# Design review: a nanobody against a prevent-host-death protein

The target was the prevent-host-death protein from Cetobacterium, or possibly one domain of it.

Target sequence: MAINKISMKDYNRFIENILNELEIGKRVNLLTFKRDRKVSIIKISNEKFAVEEDGFKQKKFDDLNRHQVVKLMDKLRDIEFPRSNMLHINRK

Starting nanobody, numbered sequentially: EVQLVESGGGLVQPGGSLRLSCAASGRTFSDHAMAWFRQAPGQEREFVAGISRDGDGTLYADSVRGRFTNSRDNSKNTLYLQMNSLRAEDTAVYYCAAGSESSSYFGSDDDEYAYWGQGTLVTVSS

In silico complex, binder last:
């Protein structure tokens, strides 16, 4: 059974778990309660990811390693999820 | 907008090989992750292979892993599927698909692909 929502207290742990578990070609979406903002992580190849921001800003971040994803997702938490208490999780 | 045209299908004996091509129109081919899907008569469309925008990432359905190779040449706006060790169960119409310009997804969910070709028929038969 896959987790479909998280408390923001679990945000960092969830990101680490996703980076360990995400399959090549697949995507995880993190969405606000109203589903009006979204940040996504896509695994491109071993040790290569993309991140897609679709909220207050619309940006794509390519060619990221694991460490860069962790840092970026921490920054995007403050930009896109500043008042969120929870996030919906959607996997494709 | 991207227009996709598949070619290279035909009749081949079991154990044989074919190479499919998908020619894309437009200057934006390199912005699209790409995939191959196939549909046999009376069956649902199924994922065959996906490839990232730059070609570095690939994903294969279990049924074709080790036999098919998905590749792309962004300078020629063309996606390729090399199919080796063909079996009767590979008989299907093969479709080329492209993601939207904003997406890096190249997995098995066909709803994620915005642009589709008309298909090319592959028949594997004695």
């Amino acid at each position: 059974m896959a987790i479909n929502k998280i408390s923001m207290k679990d945000y960092n742990r969830f990101i680490e778990n996703i980076l360990n578990e995400l399959e090549i070609g697949k995507r995880v979406n993190l969405l606000t309660f109203k589903r009006d903002r979204k940040v996504s992580i896509i695994k491109i190849s071993n040790e290569k990811f993309a991140v897609e921001e679709d909220g207050f800003k619309q940006k794509k971040f390519d060619d990221l390693n694991r460490h860069q994803v962790v840092k970026l997702m921490d920054k995007l938490r403050d930009i896109e999820f500043p008042r969120s208490n929870m996030l919906h999780i959607n996997r494709k | 907008e991207v227009q996709l045209v598949e070619s290279g299908g035909g009749l081949v004996q079991p154990g044989g090989s074919l190479r499919l091509s998908c020619a894309a129109s437009g200057r934006t081919f390199s912005d699209h992750a790409m995939a191959w899907f196939r549909q046999a008569p009376g069956q649902e469309r199924e994922f065959v292979a996906g490839i990232s925008r730059d070609g570095d990432g690939t994903l294969y359905a279990d049924s074709v892993r080790g036999r098919f190779t998905n590749s792309r040449d962004n300078s020629k706006n063309t996606l390729y599927l090399q199919m080796n060790s063909l079996r009767a169960e590979d008989t299907a119409v093969y479709y080329c698909a492209a993601g939207s310009e904003s997406s890096s997804y190249f997995g098995s969910d066909d709803d994620e692909y915005a642009y589709w070709g008309q298909g090319t028929l592959v028949t594997v038969s004695s």

All structures and effects described here came from comparing computed predictions of the interface, not from measurement.

## Trial 1: S52A and S103Y

The nanobody's S52, in CDR2, grazed target I44, while S103, in CDR3, hydrogen-bonded to target R27. Predicted affinity following S52A and S103Y turned out far lower, and the starting design remained the baseline. No reliable pose emerged; tyrosine may have been too large for position 103, though neither replacement was tested alone.

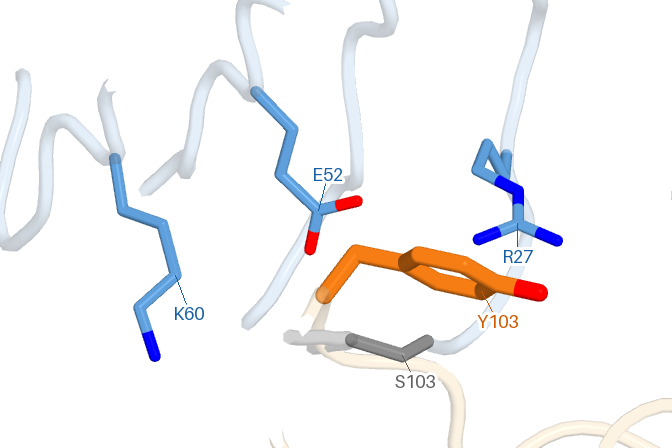
S103Y on the baseline pose, with the old side chain gray, the new one orange, and target R27, E52 and K60 blue. The close-ups each come from a single predicted structure, whose polar contacts are dashed; the text counts only contacts that most of the models share.

## Trial 2: S52V and Y105T

Valine replaced S52 beside target I44, and threonine replaced Y105, a CDR3 residue lying against target R27 and K92. With both, the modelled complex seemed far more loosely bound and had no dependable pose. Threonine probably could not cover those long side chains as the ring had.

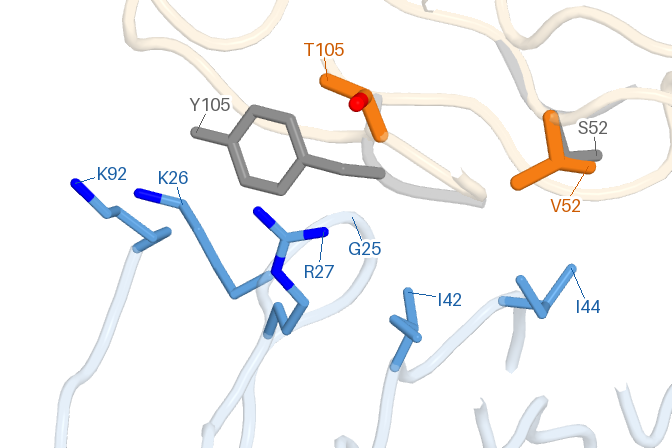
Y105T and S52V on the baseline pose, near target R27, I44 and K92.

## Trial 3: L59Y and G107I

L59, in CDR2, brushed target I24, G25 and K26, while G107, in CDR3, shared a backbone-to-backbone hydrogen bond with target G25. As a result of L59Y and G107I, much predicted affinity was lost, along with any clear pose. A branched side chain at 107 may have forced the backbones apart.

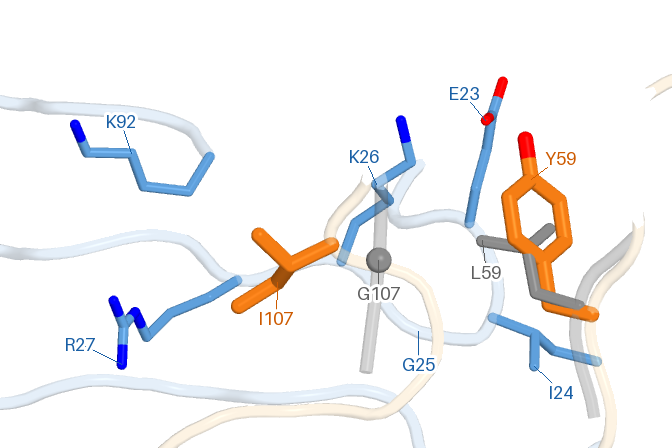
G107I and L59Y on the baseline pose, near target I24, G25 and K26.

## Trial 4: S52F and G107L

S52F put a ring beside target I44, and G107L enlarged the glycine bonded to target G25. The variant was predicted to perform far worse than the baseline and could not be placed reliably. Crowding at either site was plausible.

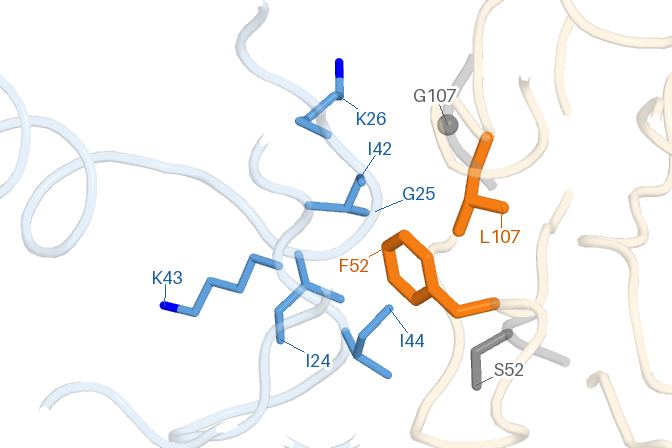
S52F and G107L on the baseline pose, near target G25 and I44.

## Trial 5: G57T and S103P

G57, in CDR2, lightly touched target I44 and S45, and S103 bonded to target R27. Computed affinity following G57T and S103P came out far lower, with no settled pose. Losing a glycine and gaining a proline both restrict the backbone, which may have distorted the loops.

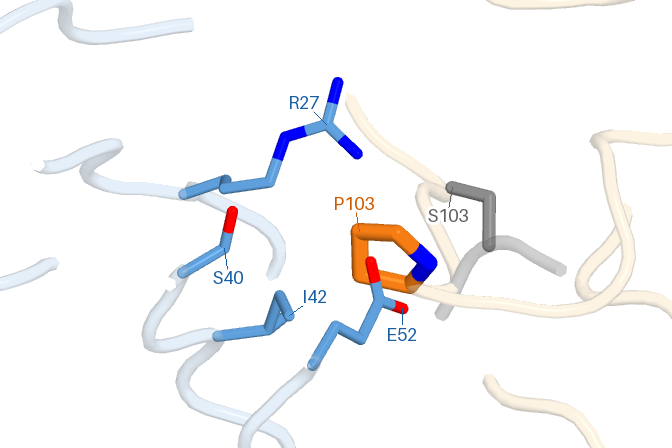
S103P on the baseline pose, near target R27 and E52.

## Trial 6: R53W and S103W

Tryptophan replaced both R53, a CDR2 residue salt-bridged to target D62 but near the like-charged target K60, and S103, the partner of target R27. The modelled complex seemed much more loosely bound, its arrangement uncertain. Two bulky rings probably suited these polar sites poorly.

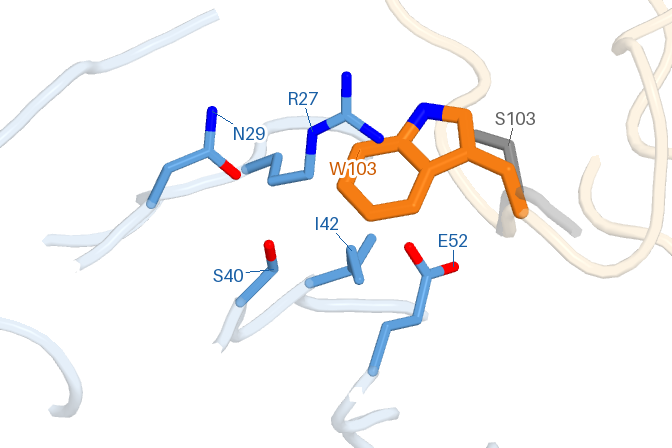
S103W on the baseline pose, near target R27, I42 and E52.

## Trial 7: G57F and Y105D

G57F added a ring near target I44 and S45, while Y105D removed the one against target R27 and K92. Predicted affinity was lost by a wide margin, leaving no trustworthy pose. Any attraction between aspartate and those basic residues apparently could not offset lost packing or added bulk at 57.

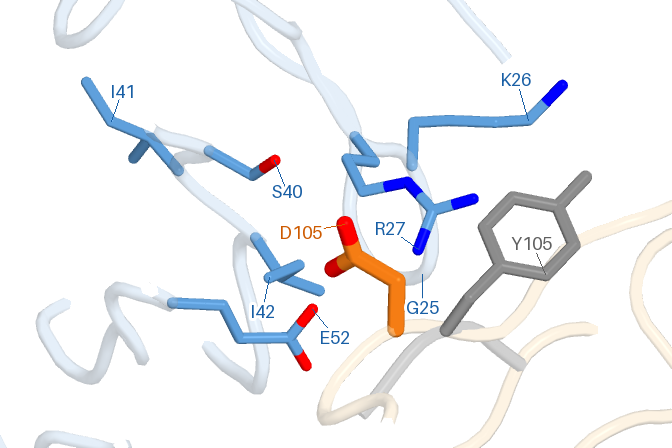
Y105D on the baseline pose, near target K26 and R27.

## Trial 8: R53K and S102R

R53K altered the residue bridging to target D62, and S102R lengthened a CDR3 residue that skimmed target E52 and K60. The variant was predicted to perform far better than the baseline, and both replacements were carried forward.

K53 lost the salt bridge and stayed near target K60, while R102 made only the same light contacts as serine. The contacts did not explain the gain, and neither replacement could be credited alone.

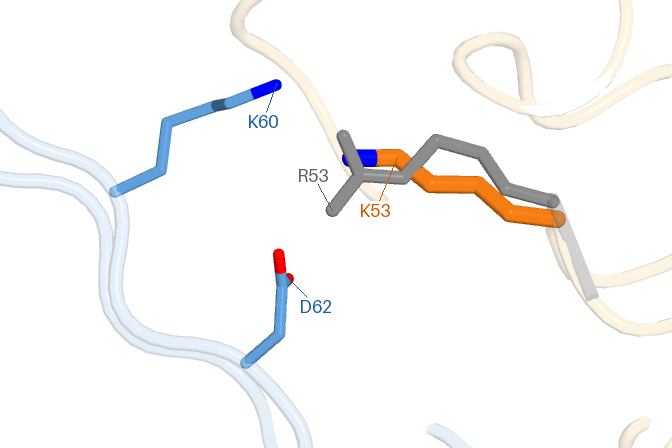
R53K beside target K60 and D62.

## Trial 9: S104H and Y105Q

In the new baseline's CDR3, S104 had a backbone hydrogen bond with target E52, and Y105 rested against target K26, R27 and K92. Predicted affinity following S104H and Y105Q turned out lower, so neither was kept.

H104 retained that bond, packed against target I42, A50, E52, K60 and D62, and added hydrogen bonds to E52 and D62. K53 also bridged to target D62, and R102 settled against target K60. However, Q105 scarcely reached target R27 and K92, and the bonds from S103 to target R27 and G107 to target G25 disappeared. These losses seemingly outweighed the new contacts.

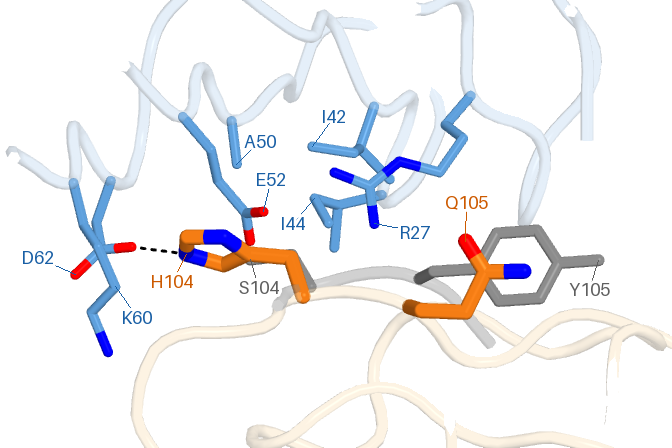
S104H and Y105Q among target R27, I42, E52, K60 and D62.

## Trial 10: D56T and F106H

D56, in CDR2, formed a salt bridge with target K48. F106, in CDR3, nestled against target I24, G25 and I44, its backbone bonded to that of G25. With D56T and F106H, the modelled complex seemed far more loosely bound and lacked a credible pose. Removing the charge or putting polar histidine on a hydrophobic patch could each have been responsible.

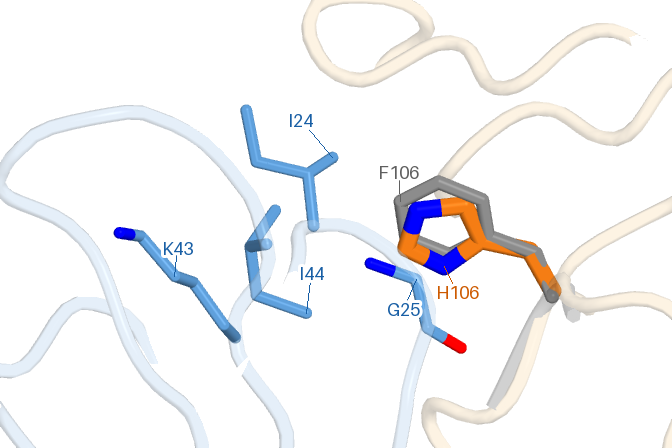
F106H on the baseline pose, near target I24, G25 and I44.

## Trial 11: S108T and D109S

In CDR3, S108 grazed target K26, and D109 formed a salt bridge with target K92. As a result of S108T and D109S, predicted affinity was gained, and the variant became the baseline.

T108 still only grazed target K26, and S109 kept just a faint contact with target K92, so the contacts left the gain unexplained. The bridge may have been dispensable because the nanobody's E112 could also pair with that lysine.

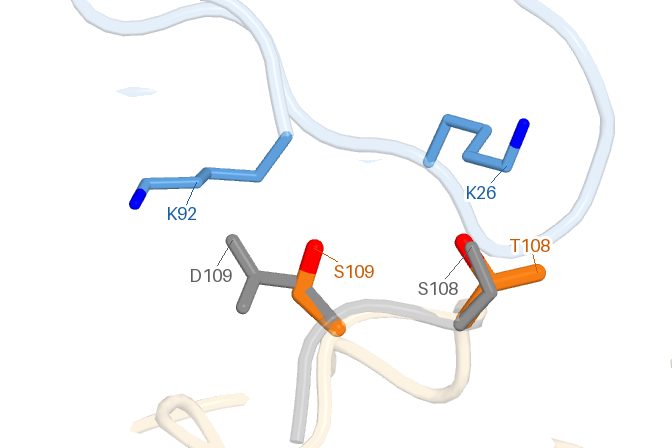
D109S and S108T beside target K26 and K92.

## Trial 12: R102E and Y105K

R102E reversed a charge at the edge of target E52 and K60, and Y105K replaced the ring against target K26, R27 and K92. The variant was predicted to perform far worse than the baseline, with no reliable pose. Lysine at 105 probably sacrificed packing and met repulsion from these basic neighbours.

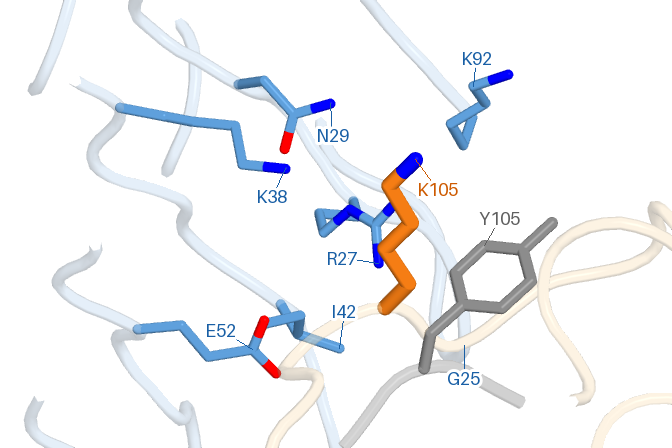
Y105K on the baseline pose, near target R27 and K92.

## Trial 13: R102K and S103T

R102 lightly touched target E52 and K60, and S103 hydrogen-bonded to target R27. Computed affinity following R102K and S103T turned out higher, and both joined the baseline.

K102 remained peripheral, while T103 kept the bond to target R27 and added one to target E52. Threonine preserves a hydroxyl close to the backbone, unlike tyrosine, proline or tryptophan. That may explain the gain, although K102 could have contributed.

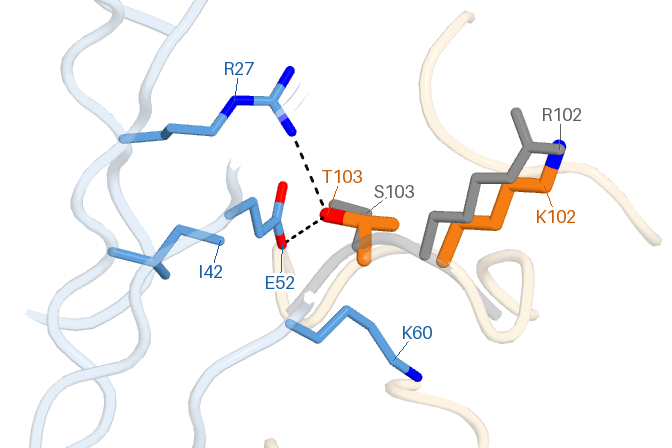
S103T and R102K beside target R27, E52 and K60.

## Trial 14: L59I and F106L

L59 brushed target I24 and K26, while F106 covered target I24, G25 and I44. With L59I and F106L, the modelled complex seemed much more loosely bound, and its pose was unresolved. Both positions stayed hydrophobic, suggesting that shape mattered, perhaps especially phenylalanine's broad ring.

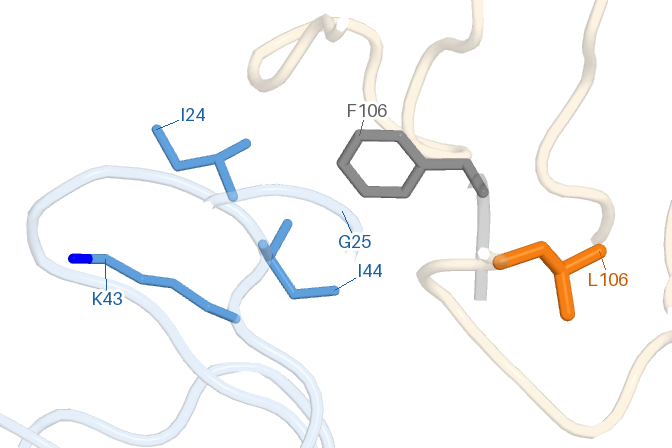
F106L on the baseline pose, near target I24, G25 and I44.

## Trial 15: S104A and T108A

Alanine replaced S104, which had a backbone hydrogen bond with target E52 and now also bonded to target D62, and T108, which skimmed target K26. Predicted affinity was neither appreciably gained nor lost, and the baseline stood.

A104 kept only the backbone bond, A108 had no persistent contact, and L59 came to rest against target G25. Both hydroxyls appeared dispensable, unless that new packing compensated.

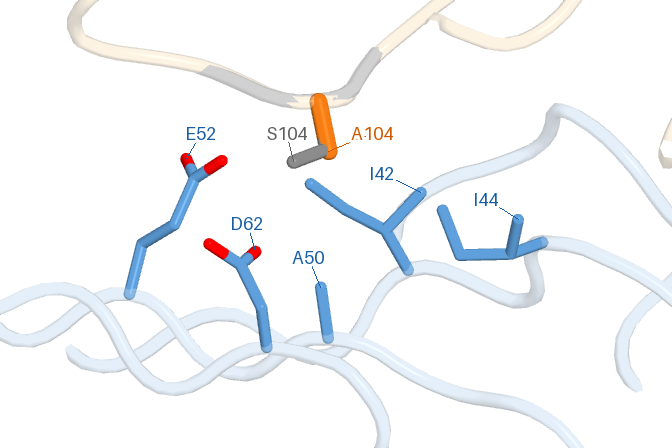
S104A beside target E52 and D62.

## Trial 16: D56G and S109G

Glycine replaced D56, the salt-bridge partner of target K48, and S109, which just reached target K92. The variant was predicted to perform far worse than the baseline and found no convincing pose. The lost charge pair or greater loop flexibility was a likely cause.

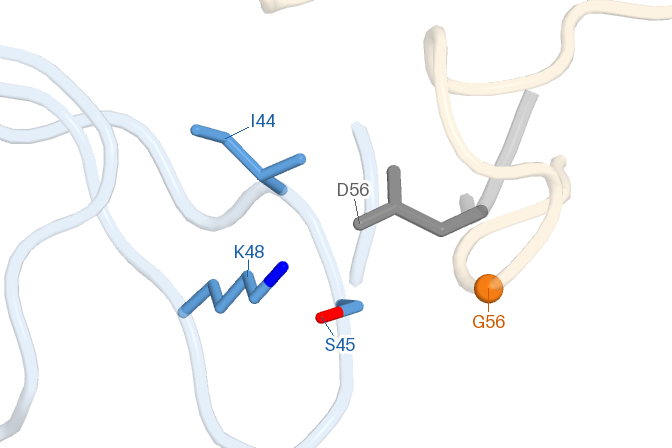
D56G on the baseline pose, near target I44, S45 and K48.

## The resulting design and what the predictions favored

The best design came from trial 13 and carried R53K, S102K, S103T, S108T and D109S. It was predicted to bind far better than the start, through a confidently modelled interface.

Final sequence: EVQLVESGGGLVQPGGSLRLSCAASGRTFSDHAMAWFRQAPGQEREFVAGISKDGDGTLYADSVRGRFTNSRDNSKNTLYLQMNSLRAEDTAVYYCAAGSEKTSYFGTSDDEYAYWGQGTLVTVSS

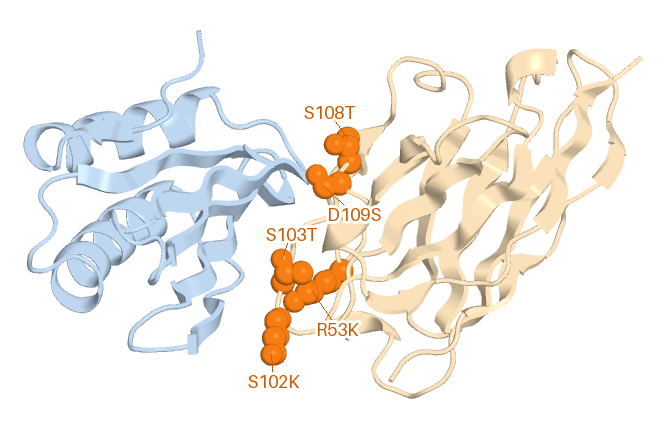
The whole final complex, with the target pale blue, the nanobody pale orange and side chains that differ from the start as orange spheres.

The predictions favored an interface carried by CDR3: tyrosine at 105 against target R27 and K92, phenylalanine at 106 on target I24, G25 and I44, and glycine at 107 against the backbone of target G25. A small hydroxyl side chain suited 103, where threonine bonded to target R27 and E52, while serine or alanine served at 104.

Acidic residues met the target's basic ones, with D54 and D56 pairing with target K48, D111 with target K92, and E112 with target R27 and K92. Lysines at 53 and 102 accompanied gains without an evident contact explanation.

The predictions argued against bulk at 52, 57, 103 or 107, replacing either ring at 105 or 106, and removing the charge at 56. Because replacements always came in pairs, these preferences remained inferences. Extra contacts did not guarantee a gain, and two improvements each gave up a salt bridge.